# Side-chain replacements in a nanobody against a PAS domain-containing protein

The target was a PAS domain-containing protein from the Patescibacteria group.

Target sequence: MAEDTHHEHLIKELTQLLEPVLTGSPQAVYLYLDDTHKACNQKFADLIGYTSPEEWVANENPIDDVDEEDQERTVKAYMNASTNLKASEEKINLVKKDGEKISVEVIFVPLSYRNEIFVLHFIERR

Starting nanobody, numbered sequentially along the chain: QVQLVESGGGLVQAGGSLRLSCAASGNISSIIRMGWYRQTPGSQRELVATILDLDSNYAGNTNYVDSVKGRFTISGDNAKNTVYLQMSSLKPEDTAVYYCNLGQWDRSSRRLYGYWGQGTQVTVSS

Backbone model:
């Protein structure tokens, strides 16, 4: 309860701070702390077939948006960013809400905010 | 269920050495990362060292907090699901409880699971 409320405040605060990036980026972008505390721009929601960022945020299993064969590599990139504070790039397939696979390039960028590590993801279709 | 068994802690004089080990057992799937963290009373757990994939053949798959670089070495033994922390040139400020952490990807449930050991005390006397 207290940790969840704390993370809820952090994601809201950081999303507000990053509003220029989320609204101004030509790329799909999402910000991730954990499966229930995340945010994205409309471009990302559109990219994977959701109607809105809120609809995507309500999905508590975002790993399902990654093609099964690429899930382990994606988790490794996330762990490298969140644990080692190292940015990286991966070429993976995403699975849209309708099941269509799309090839993307993802840049994983760690971001420290109030003693928590968030990972910002910039996604471009290949 | 995964269990982590830590060993190698103890009392040592400043300038001395210790080798910590952590063996993982139980339902092992795909280990993404193992690492060592440490904690003193009244502080949050801090990262000491990590190793990705337990595959020690990759240069650069390890990471260290700045205060231990050049003094501590993390290594892994993939066949034994074991990670080691060789601690050299120990200083009184290295005194802490050291915890082993394991992150593994379970392909069947498609979830990342984290596990902690019980901790082993390292005490460095001046």
């Amino acid at each position: 309860m207290a940790e969840d409320t704390h993370h809820e405040h952090l994601i809201k605060e950081l999303t507000q701070l990053l509003e220029p990036v989320l609204t101004g980026s030509p790329q799909a972008v999402y910000l991730y702390l954990d499966d229930t505390h995340k945010a994205c721009n409309q471009k990302f929601a559109d990219l994977i077939g959701y109607t809105s960022p809120e609809e995507w945020v309500a999905n508590e299993n975002p790993i399902d948006d990654v093609d099964e064969e690429d899930q382990e590599r994606t988790v490794k990139a996330y762990m490298n960013a969140s644990t080692n504070l190292k940015a990286s790039e991966e070429k993976i397939n995403l699975v849209k809400k309708d099941g269509e696979k799309i090839s993307v390039e993802v840049i994983f960028v760690p971001l420290s905010y109030r003693n928590e590590i968030f990972v910002l993801h910039f996604i471009e279709r290949r | 269920q995964v269990q982590l068994v830590e060993s190698g802690g103890g009392l040592v004089q400043a300038g001395g050495s210790l080798r910590l080990s952590c063996a993982a057992s139980g339902n092992i799937s795909s280990i993404i990362r193992m690492g060592w963290y440490r904690q003193t009373p009244g502080s949050q757990r801090e990262l000491v060292a990590t190793i990705l994939d337990l595959d020690s053949n990759y240069a650069g798959n390890t990471n260290y907090v700045d205060s231990v670089k050049g003094r501590f070495t993390i290594s892994g033994d993939n066949a034994k699901n074991t990670v080691y922390l060789q601690m050299s040139s120990l200083k009184p400020e290295d005194t802490a409880v050291y915890y082993c952490n394991l992150g593994q990807w379970d392909r069947s449930s498609r979830r990342l699971y984290g596990y902690w050991g019980q901790g082993t005390q390292v005490t460095v006397s001046s």

All structures and binding effects were predicted by computation, not measured.

## 1. R33H and R110I

The first mutant replaced Arg33 in CDR1 and Arg110 in CDR3 of the starting nanobody, which had no reliable placement on the target. Predicted affinity was lower, and the parent was kept. The mutant could not be placed either, so contacts offered no explanation.

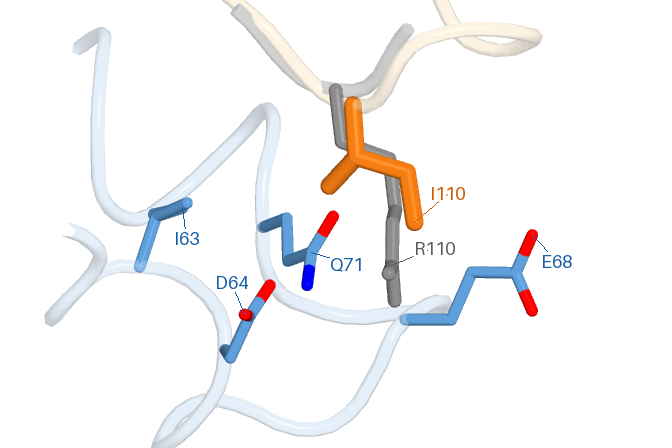
R110I near target Ile63, Asp64, Glu68 and Gln71, with the old side chain gray, the new one orange and target residues blue. Throughout, dashed lines are the polar contacts of just the one model drawn; a bond that most other predictions lack is treated as absent in the text.

## 2. S29L and G103H

Ser29 in CDR1 and Gly103 in CDR3, neither with assignable contacts, were both enlarged. Predicted binding was greatly improved, and this mutant became the parent. It adopted a defined pose, with His103 against target Met79 and Leu29 making no persistent contact. Covering the hydrophobic methionine may have helped, although an indirect effect of Leu29 was also possible.

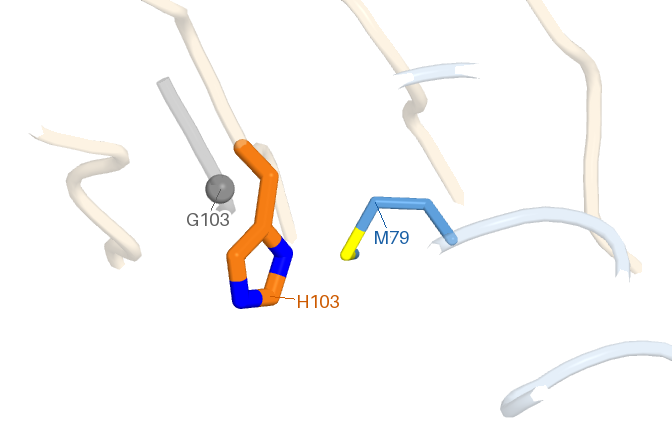
G103H beside target Met79.

## 3. W105L and R110K

In CDR3, Trp105 had rested against target Ile63, Gln71, Glu72 and Val75, while Arg110 formed a salt bridge with target Asp64. The mutant was expected to be a much weaker binder and was discarded. No dependable pose remained. Lysine preserved the charge, so leucine's inability to cover the same surface as the broad indole ring was a plausible but unisolated cause.

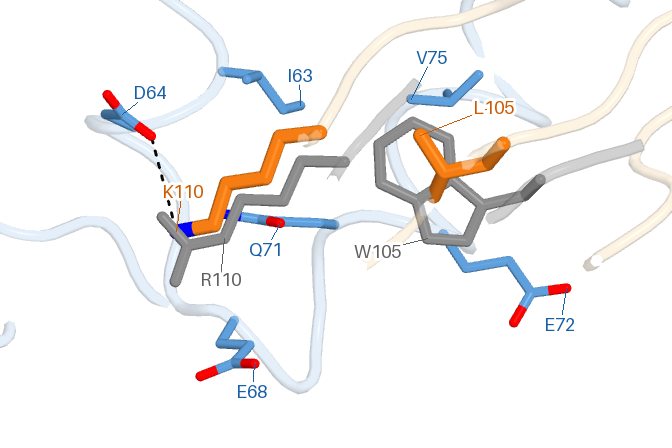
R110K and W105L with target Ile63, Asp64, Gln71, Glu72 and Val75.

## 4. S30D, I32L and L112D

In CDR1, Ser30 had hydrogen-bonded to target Glu72, and Ile32 touched target Glu72, Lys76 and Met79. Leu112 in CDR3 covered target Val75 and Met79. The modelled interface deteriorated sharply, and the parent stood.

Leu32 kept the same partners, but Asp30 put a negative charge beside Glu72, and Asp112 lost Val75. Binder Asp53 lost its salt bridge to Lys76, while binder Arg107 gained one to Glu72. Charge repulsion and a carboxylate on a hydrophobic patch were both likely costs.

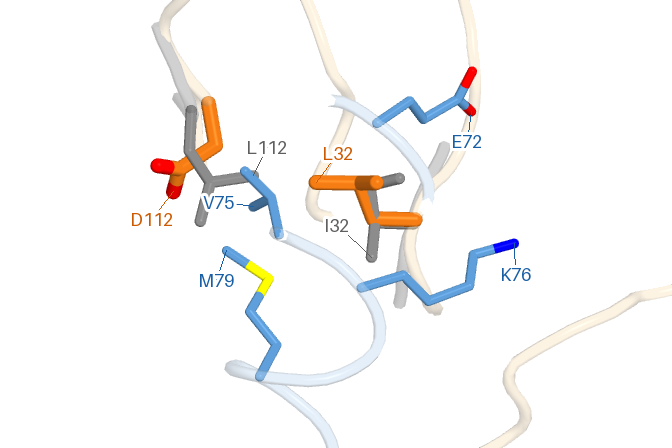
I32L and L112D with target Glu72, Val75, Lys76 and Met79.

## 5. R107Q and L112I

Arg107 in CDR3 had formed a salt bridge with target Glu68, and Leu112 lay against target Val75 and Met79. This mutant underperformed in silico and was dropped. Ile112 retained both hydrophobic partners, Gln107 hydrogen-bonded to target Gln71, and framework Thr62 lost its backbone hydrogen bond to target Lys86. The neutral glutamine may not have compensated for the lost charge pair.

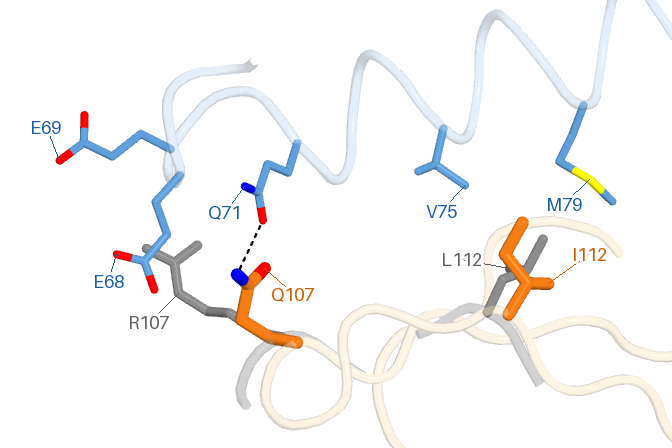
L112I and R107Q with target Glu68, Gln71, Val75 and Met79.

## 6. I32H and R110S

These replacements removed Ile32, which spanned target Glu72, Lys76 and Met79, and Arg110, the partner of target Asp64. Predicted binding was reduced, so neither was retained. Both new side chains only grazed the target, and the pose shifted. Binder Ile31 and Arg33 gained contacts, but hydrogen bonds from Ser30 to target Glu72 and from Thr50 to target Asn84 disappeared. Histidine was perhaps too polar and flat for the isoleucine's site.

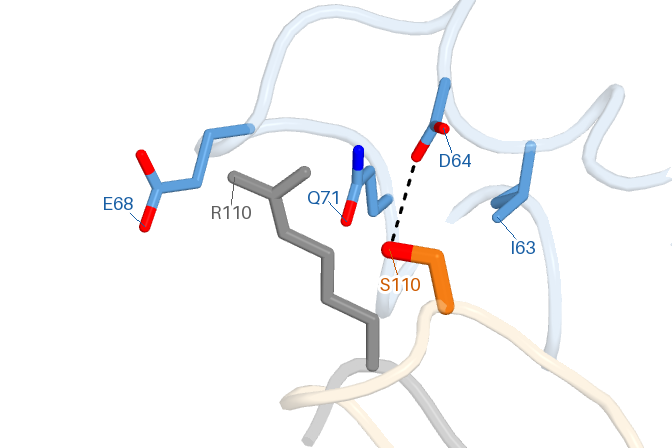
R110S with target Ile63, Asp64, Glu68 and Gln71.

## 7. S30K and T50K

Lysines replaced Ser30 and the CDR2 residue Thr50, which had hydrogen-bonded to target Glu72 and Asn84, respectively. Predicted affinity was far lower, and the parent remained. The mutant could not be positioned reliably. Although lysine could in principle pair with Glu72, one or both sites may have lacked room for a long, charged chain.

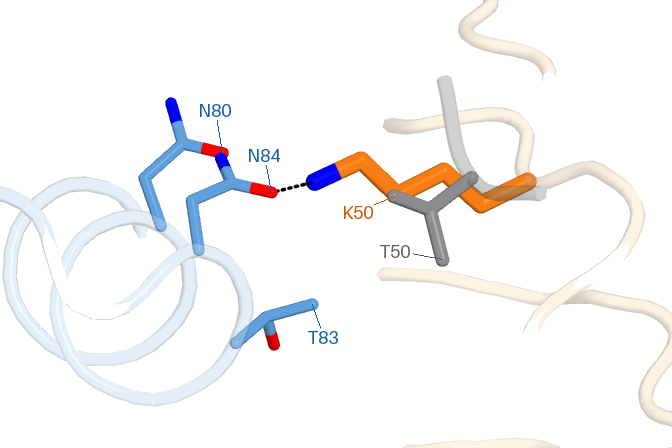
T50K with target Asn80, Thr83 and Asn84.

## 8. R33Q and H103G

Arg33 had lain against target Thr83 and hydrogen-bonded to it, while His103 touched target Met79. The mutant outperformed the parent in silico, and both replacements were carried forward. Gln33 contacted Met79 and hydrogen-bonded to target Asn84, framework Leu47 reached Thr83, and Gly103 made only marginal contact with Met79. The shorter, neutral glutamine may have fitted well enough to offset removal of the histidine ring.

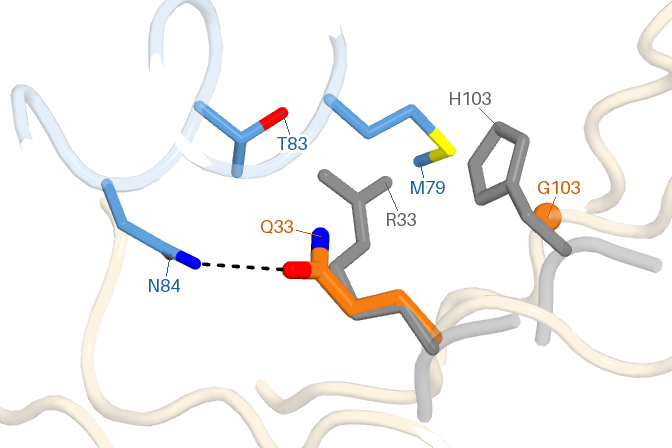
R33Q and H103G with target Met79, Thr83 and Asn84.

## 9. G103R and R111P

In CDR3, Gly103 had just brushed target Met79, and Arg111 had no consistent partner. Predicted binding was strongly reduced, and the mutant was set aside. Arg103 and Pro111 only skimmed target Met79 and Asp35, respectively. Binder Ile32 gained target Val75, but binder Gln33 and Asn63 lost their hydrogen bonds to target Asn84, and Leu47 left target Thr83. Added bulk or a stiffened loop may have disturbed these other contacts.

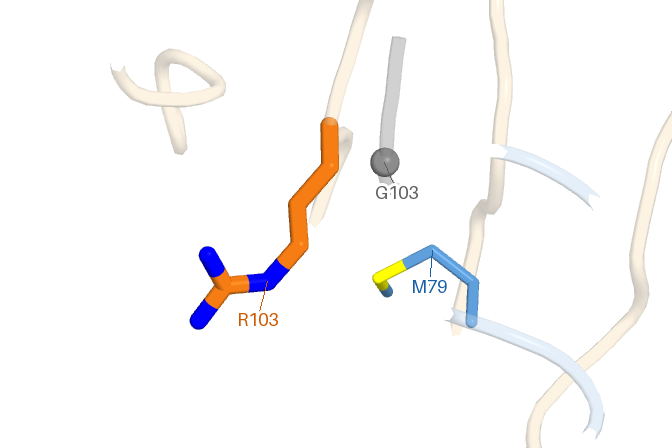
G103R beside target Met79.

## 10. R110P and R111K

Arg110 had paired with target Asp64 and touched target Gln71, whereas Arg111 lacked a lasting contact. The mutant was expected to be a weaker binder, leaving the parent in place. Pro110 scarcely reached target Ile63 and Gln71, and the Asp64 salt bridge vanished along with that between binder Arg107 and target Glu68. Losing both pairings with this acidic patch probably contributed.

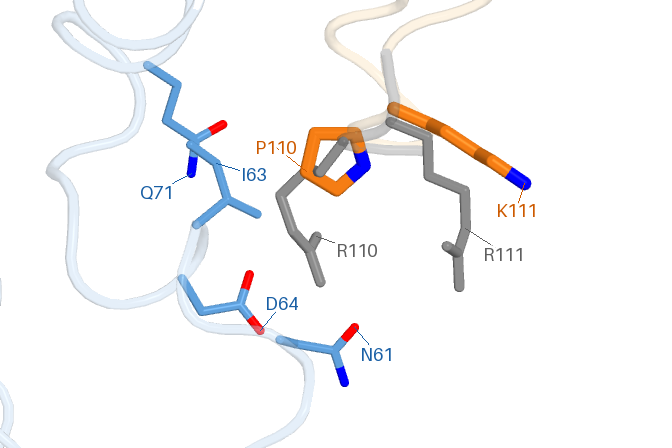
R110P and R111K with target Asn61, Ile63, Asp64 and Gln71.

## 11. S30R, Q33T and W105L

Ser30 had bonded to target Glu72, Gln33 engaged target Met79 and Asn84, and Trp105 covered the patch around target Ile63 and Val75. The mutant underperformed severely in silico and was rejected. As with the earlier W105L mutant, no credible pose was found. This again suggested a need for the large ring, although the CDR1 replacements could also have been responsible.

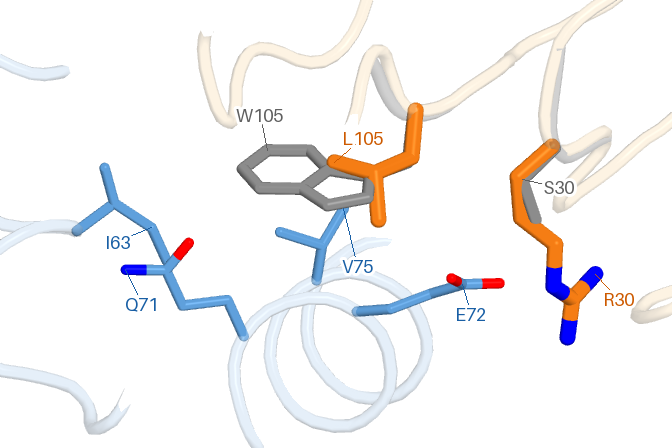
W105L and S30R, with the mutant laid onto the parent's pose, near target Ile63, Gln71, Glu72 and Val75.

## 12. S30F, T50I and R111S

Hydrophobic residues replaced Ser30 and Thr50, the hydrogen-bond partners of target Glu72 and Asn84, and serine replaced the unengaged Arg111. Predicted affinity was much lower, and the parent was retained. The mutant's placement was too uncertain to assign contacts. Neither phenylalanine nor isoleucine could supply a hydroxyl group, which may have left those polar target residues unsatisfied.

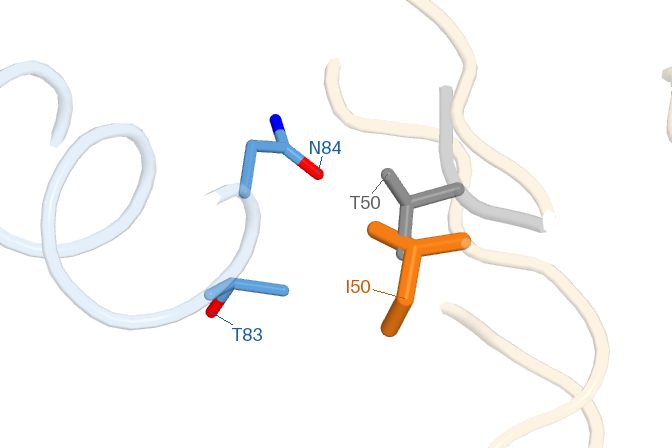
T50I with target Thr83 and Asn84.

## 13. R110K and L112R

Arg110 had contacted target Asp64 and Gln71, and Leu112 sat on target Val75 and Met79. The modelled interface deteriorated markedly, so neither replacement was kept. Lys110 preserved its partners, including the salt bridge, and Arg112 added target Tyr78. However, binder Ile32 and Gln33 lost Met79, and binder Asn63 lost its hydrogen bond to target Asn84. A long, charged residue on the hydrophobic patch may have displaced its neighbours.

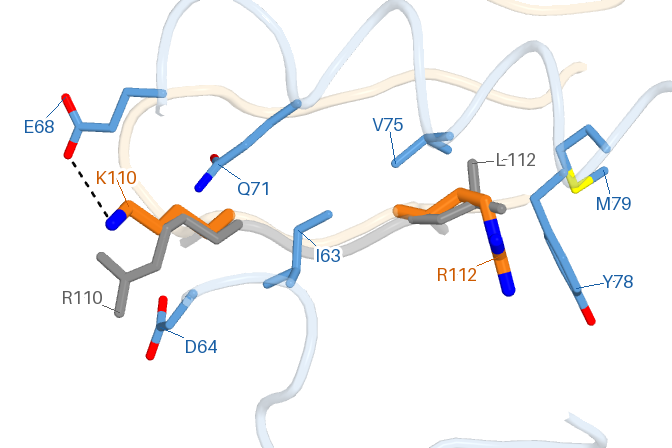
R110K and L112R with target Asp64, Gln71, Val75, Tyr78 and Met79.

## 14. S56N, G103H and R110P

Ser56 in CDR2 had no stable contact, Gly103 grazed target Met79, and Arg110 engaged target Asp64 and Gln71. Predicted affinity was higher, and this mutant became the parent.

His103 settled against Met79 as Gln33 withdrew from it, and framework Gly60 gained a backbone hydrogen bond to target Lys86. Asn56 remained unengaged, and Pro110 made only glancing contacts. Unlike in the earlier R110P mutant, Arg107 kept its salt bridge to target Glu68. Together with the restored histidine, this may have outweighed losing the Asp64 pairing, but no replacement was tested alone.

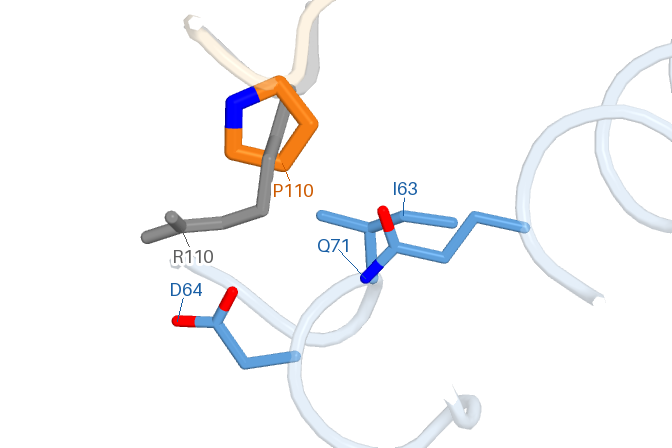
R110P with target Ile63, Asp64 and Gln71.

## 15. S30L and I32L

Leucines replaced Ser30, hydrogen-bonded to target Glu72, and Ile32, which lay across target Glu72, Lys76 and Met79. The mutant was expected to be a far weaker binder and was not adopted. Leu30 touched Glu72 without a hydrogen bond, and Leu32 contacted target Val75 and Met79. Binder Gln33 regained Met79, but binder Leu52 left target Asn80, and binder Asn63 lost its bond to target Asn84. A nonpolar group against the glutamate was a likely penalty, possibly compounded by altered branching at position 32.

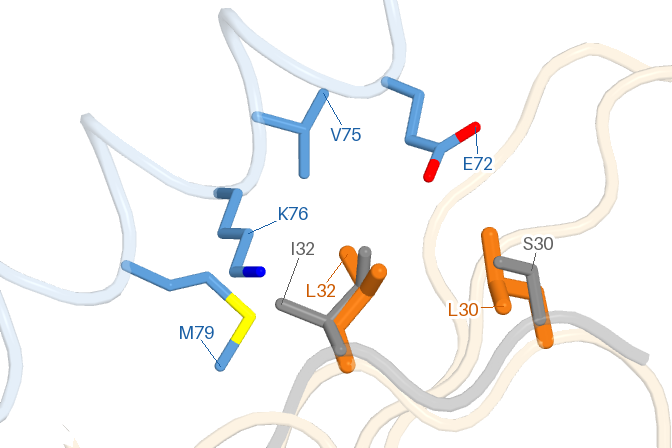
I32L and S30L with target Glu72, Val75, Lys76 and Met79.

## 16. S30L and L52N

Ser30, the partner of target Glu72, was replaced together with Leu52 in CDR2, which had leaned on target Asn80. Predicted binding was greatly reduced, and the parent stayed. Leu30 again met Glu72 without bonding, and Asn52 hardly reached Asn80. Binder Gln33 switched from target Asn84 to Thr83, and binder Asp53 lost its salt bridge to target Lys76. Glu72 lost binder Ile32 but paired with binder Arg107, which apparently did not repay the lost bonding and packing.

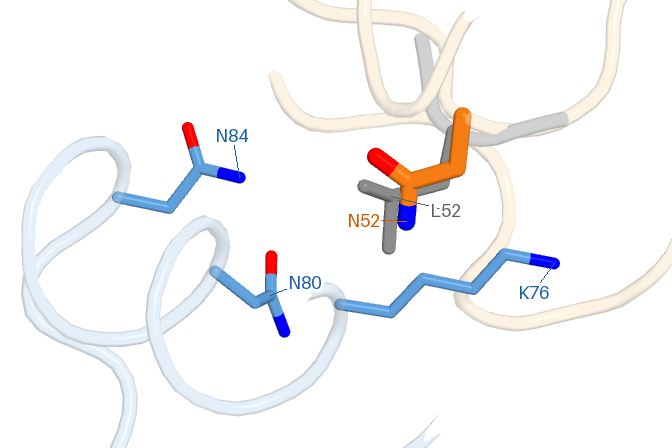
L52N with target Lys76, Asn80 and Asn84.

## 17. T50R and W105N

Thr50 had hydrogen-bonded to target Asn84, and Trp105 covered target Ile63, Gln71, Glu72 and Val75. The mutant underperformed by a wide margin in silico and was discarded. It had no trustworthy pose. Crowding by arginine, loss of the aromatic surface, or both could have accounted for this.

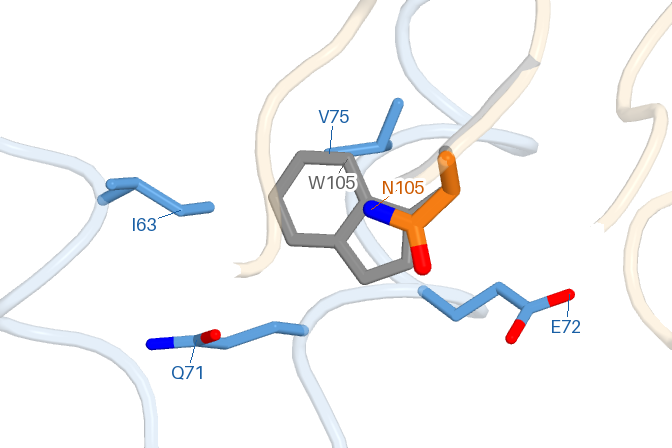
W105N, with the mutant laid onto the parent's pose, near target Ile63, Gln71, Glu72 and Val75.

## Final design and target preferences

Mutant 14 was the best design overall, carrying S29L, R33Q, S56N, G103H and R110P. Its interface was modelled with confidence, and its predicted affinity was far higher than that of the starting nanobody.

Final sequence: QVQLVESGGGLVQAGGSLRLSCAASGNILSIIQMGWYRQTPGSQRELVATILDLDNNYAGNTNYVDSVKGRFTISGDNAKNTVYLQMSSLKPEDTAVYYCNLHQWDRSSPRLYGYWGQGTQVTVSS

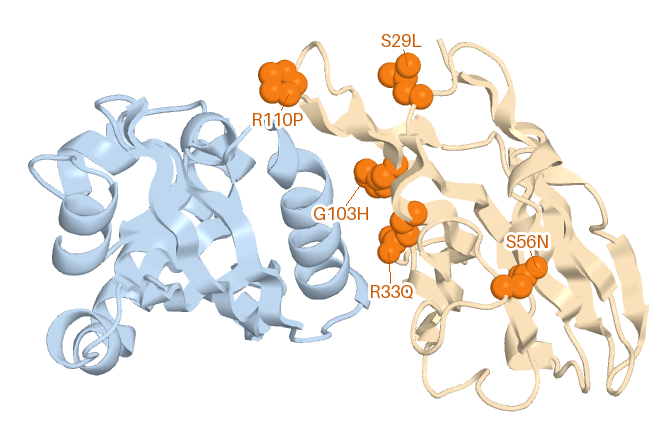
The final complex, with the target pale blue, the binder pale orange and side chains that differ from the start as orange spheres.

The predictions favored broad packing against a mostly helical target surface. A large aromatic residue, binder Trp105, covered target Ile63, Gln71, Glu72 and Val75. The binder's aliphatic Ile32 and Leu112 and the His103 ring gathered around target Met79, while its Leu47 and Leu52 met target Thr83 and Asn80.

Around this core, they favored small hydroxyl residues at binder positions 30 and 50, bonded to target Glu72 and Asn84, and neutral amides at 33 and 63, also bonded to Asn84. Binder Asp53 and Arg107 complemented the charges of target Lys76 and Glu68, and framework Gly60 and Thr62 made backbone hydrogen bonds to target Lys86. The salt bridge to target Asp64 was dispensable in the final combination.

Because replacements always came in groups, individual preferences remained inferences. Within that limit, the predictions argued against a smaller residue at binder position 105, a charge of either sign at 112, and bulky or charged substitutes for Ser30 and Thr50.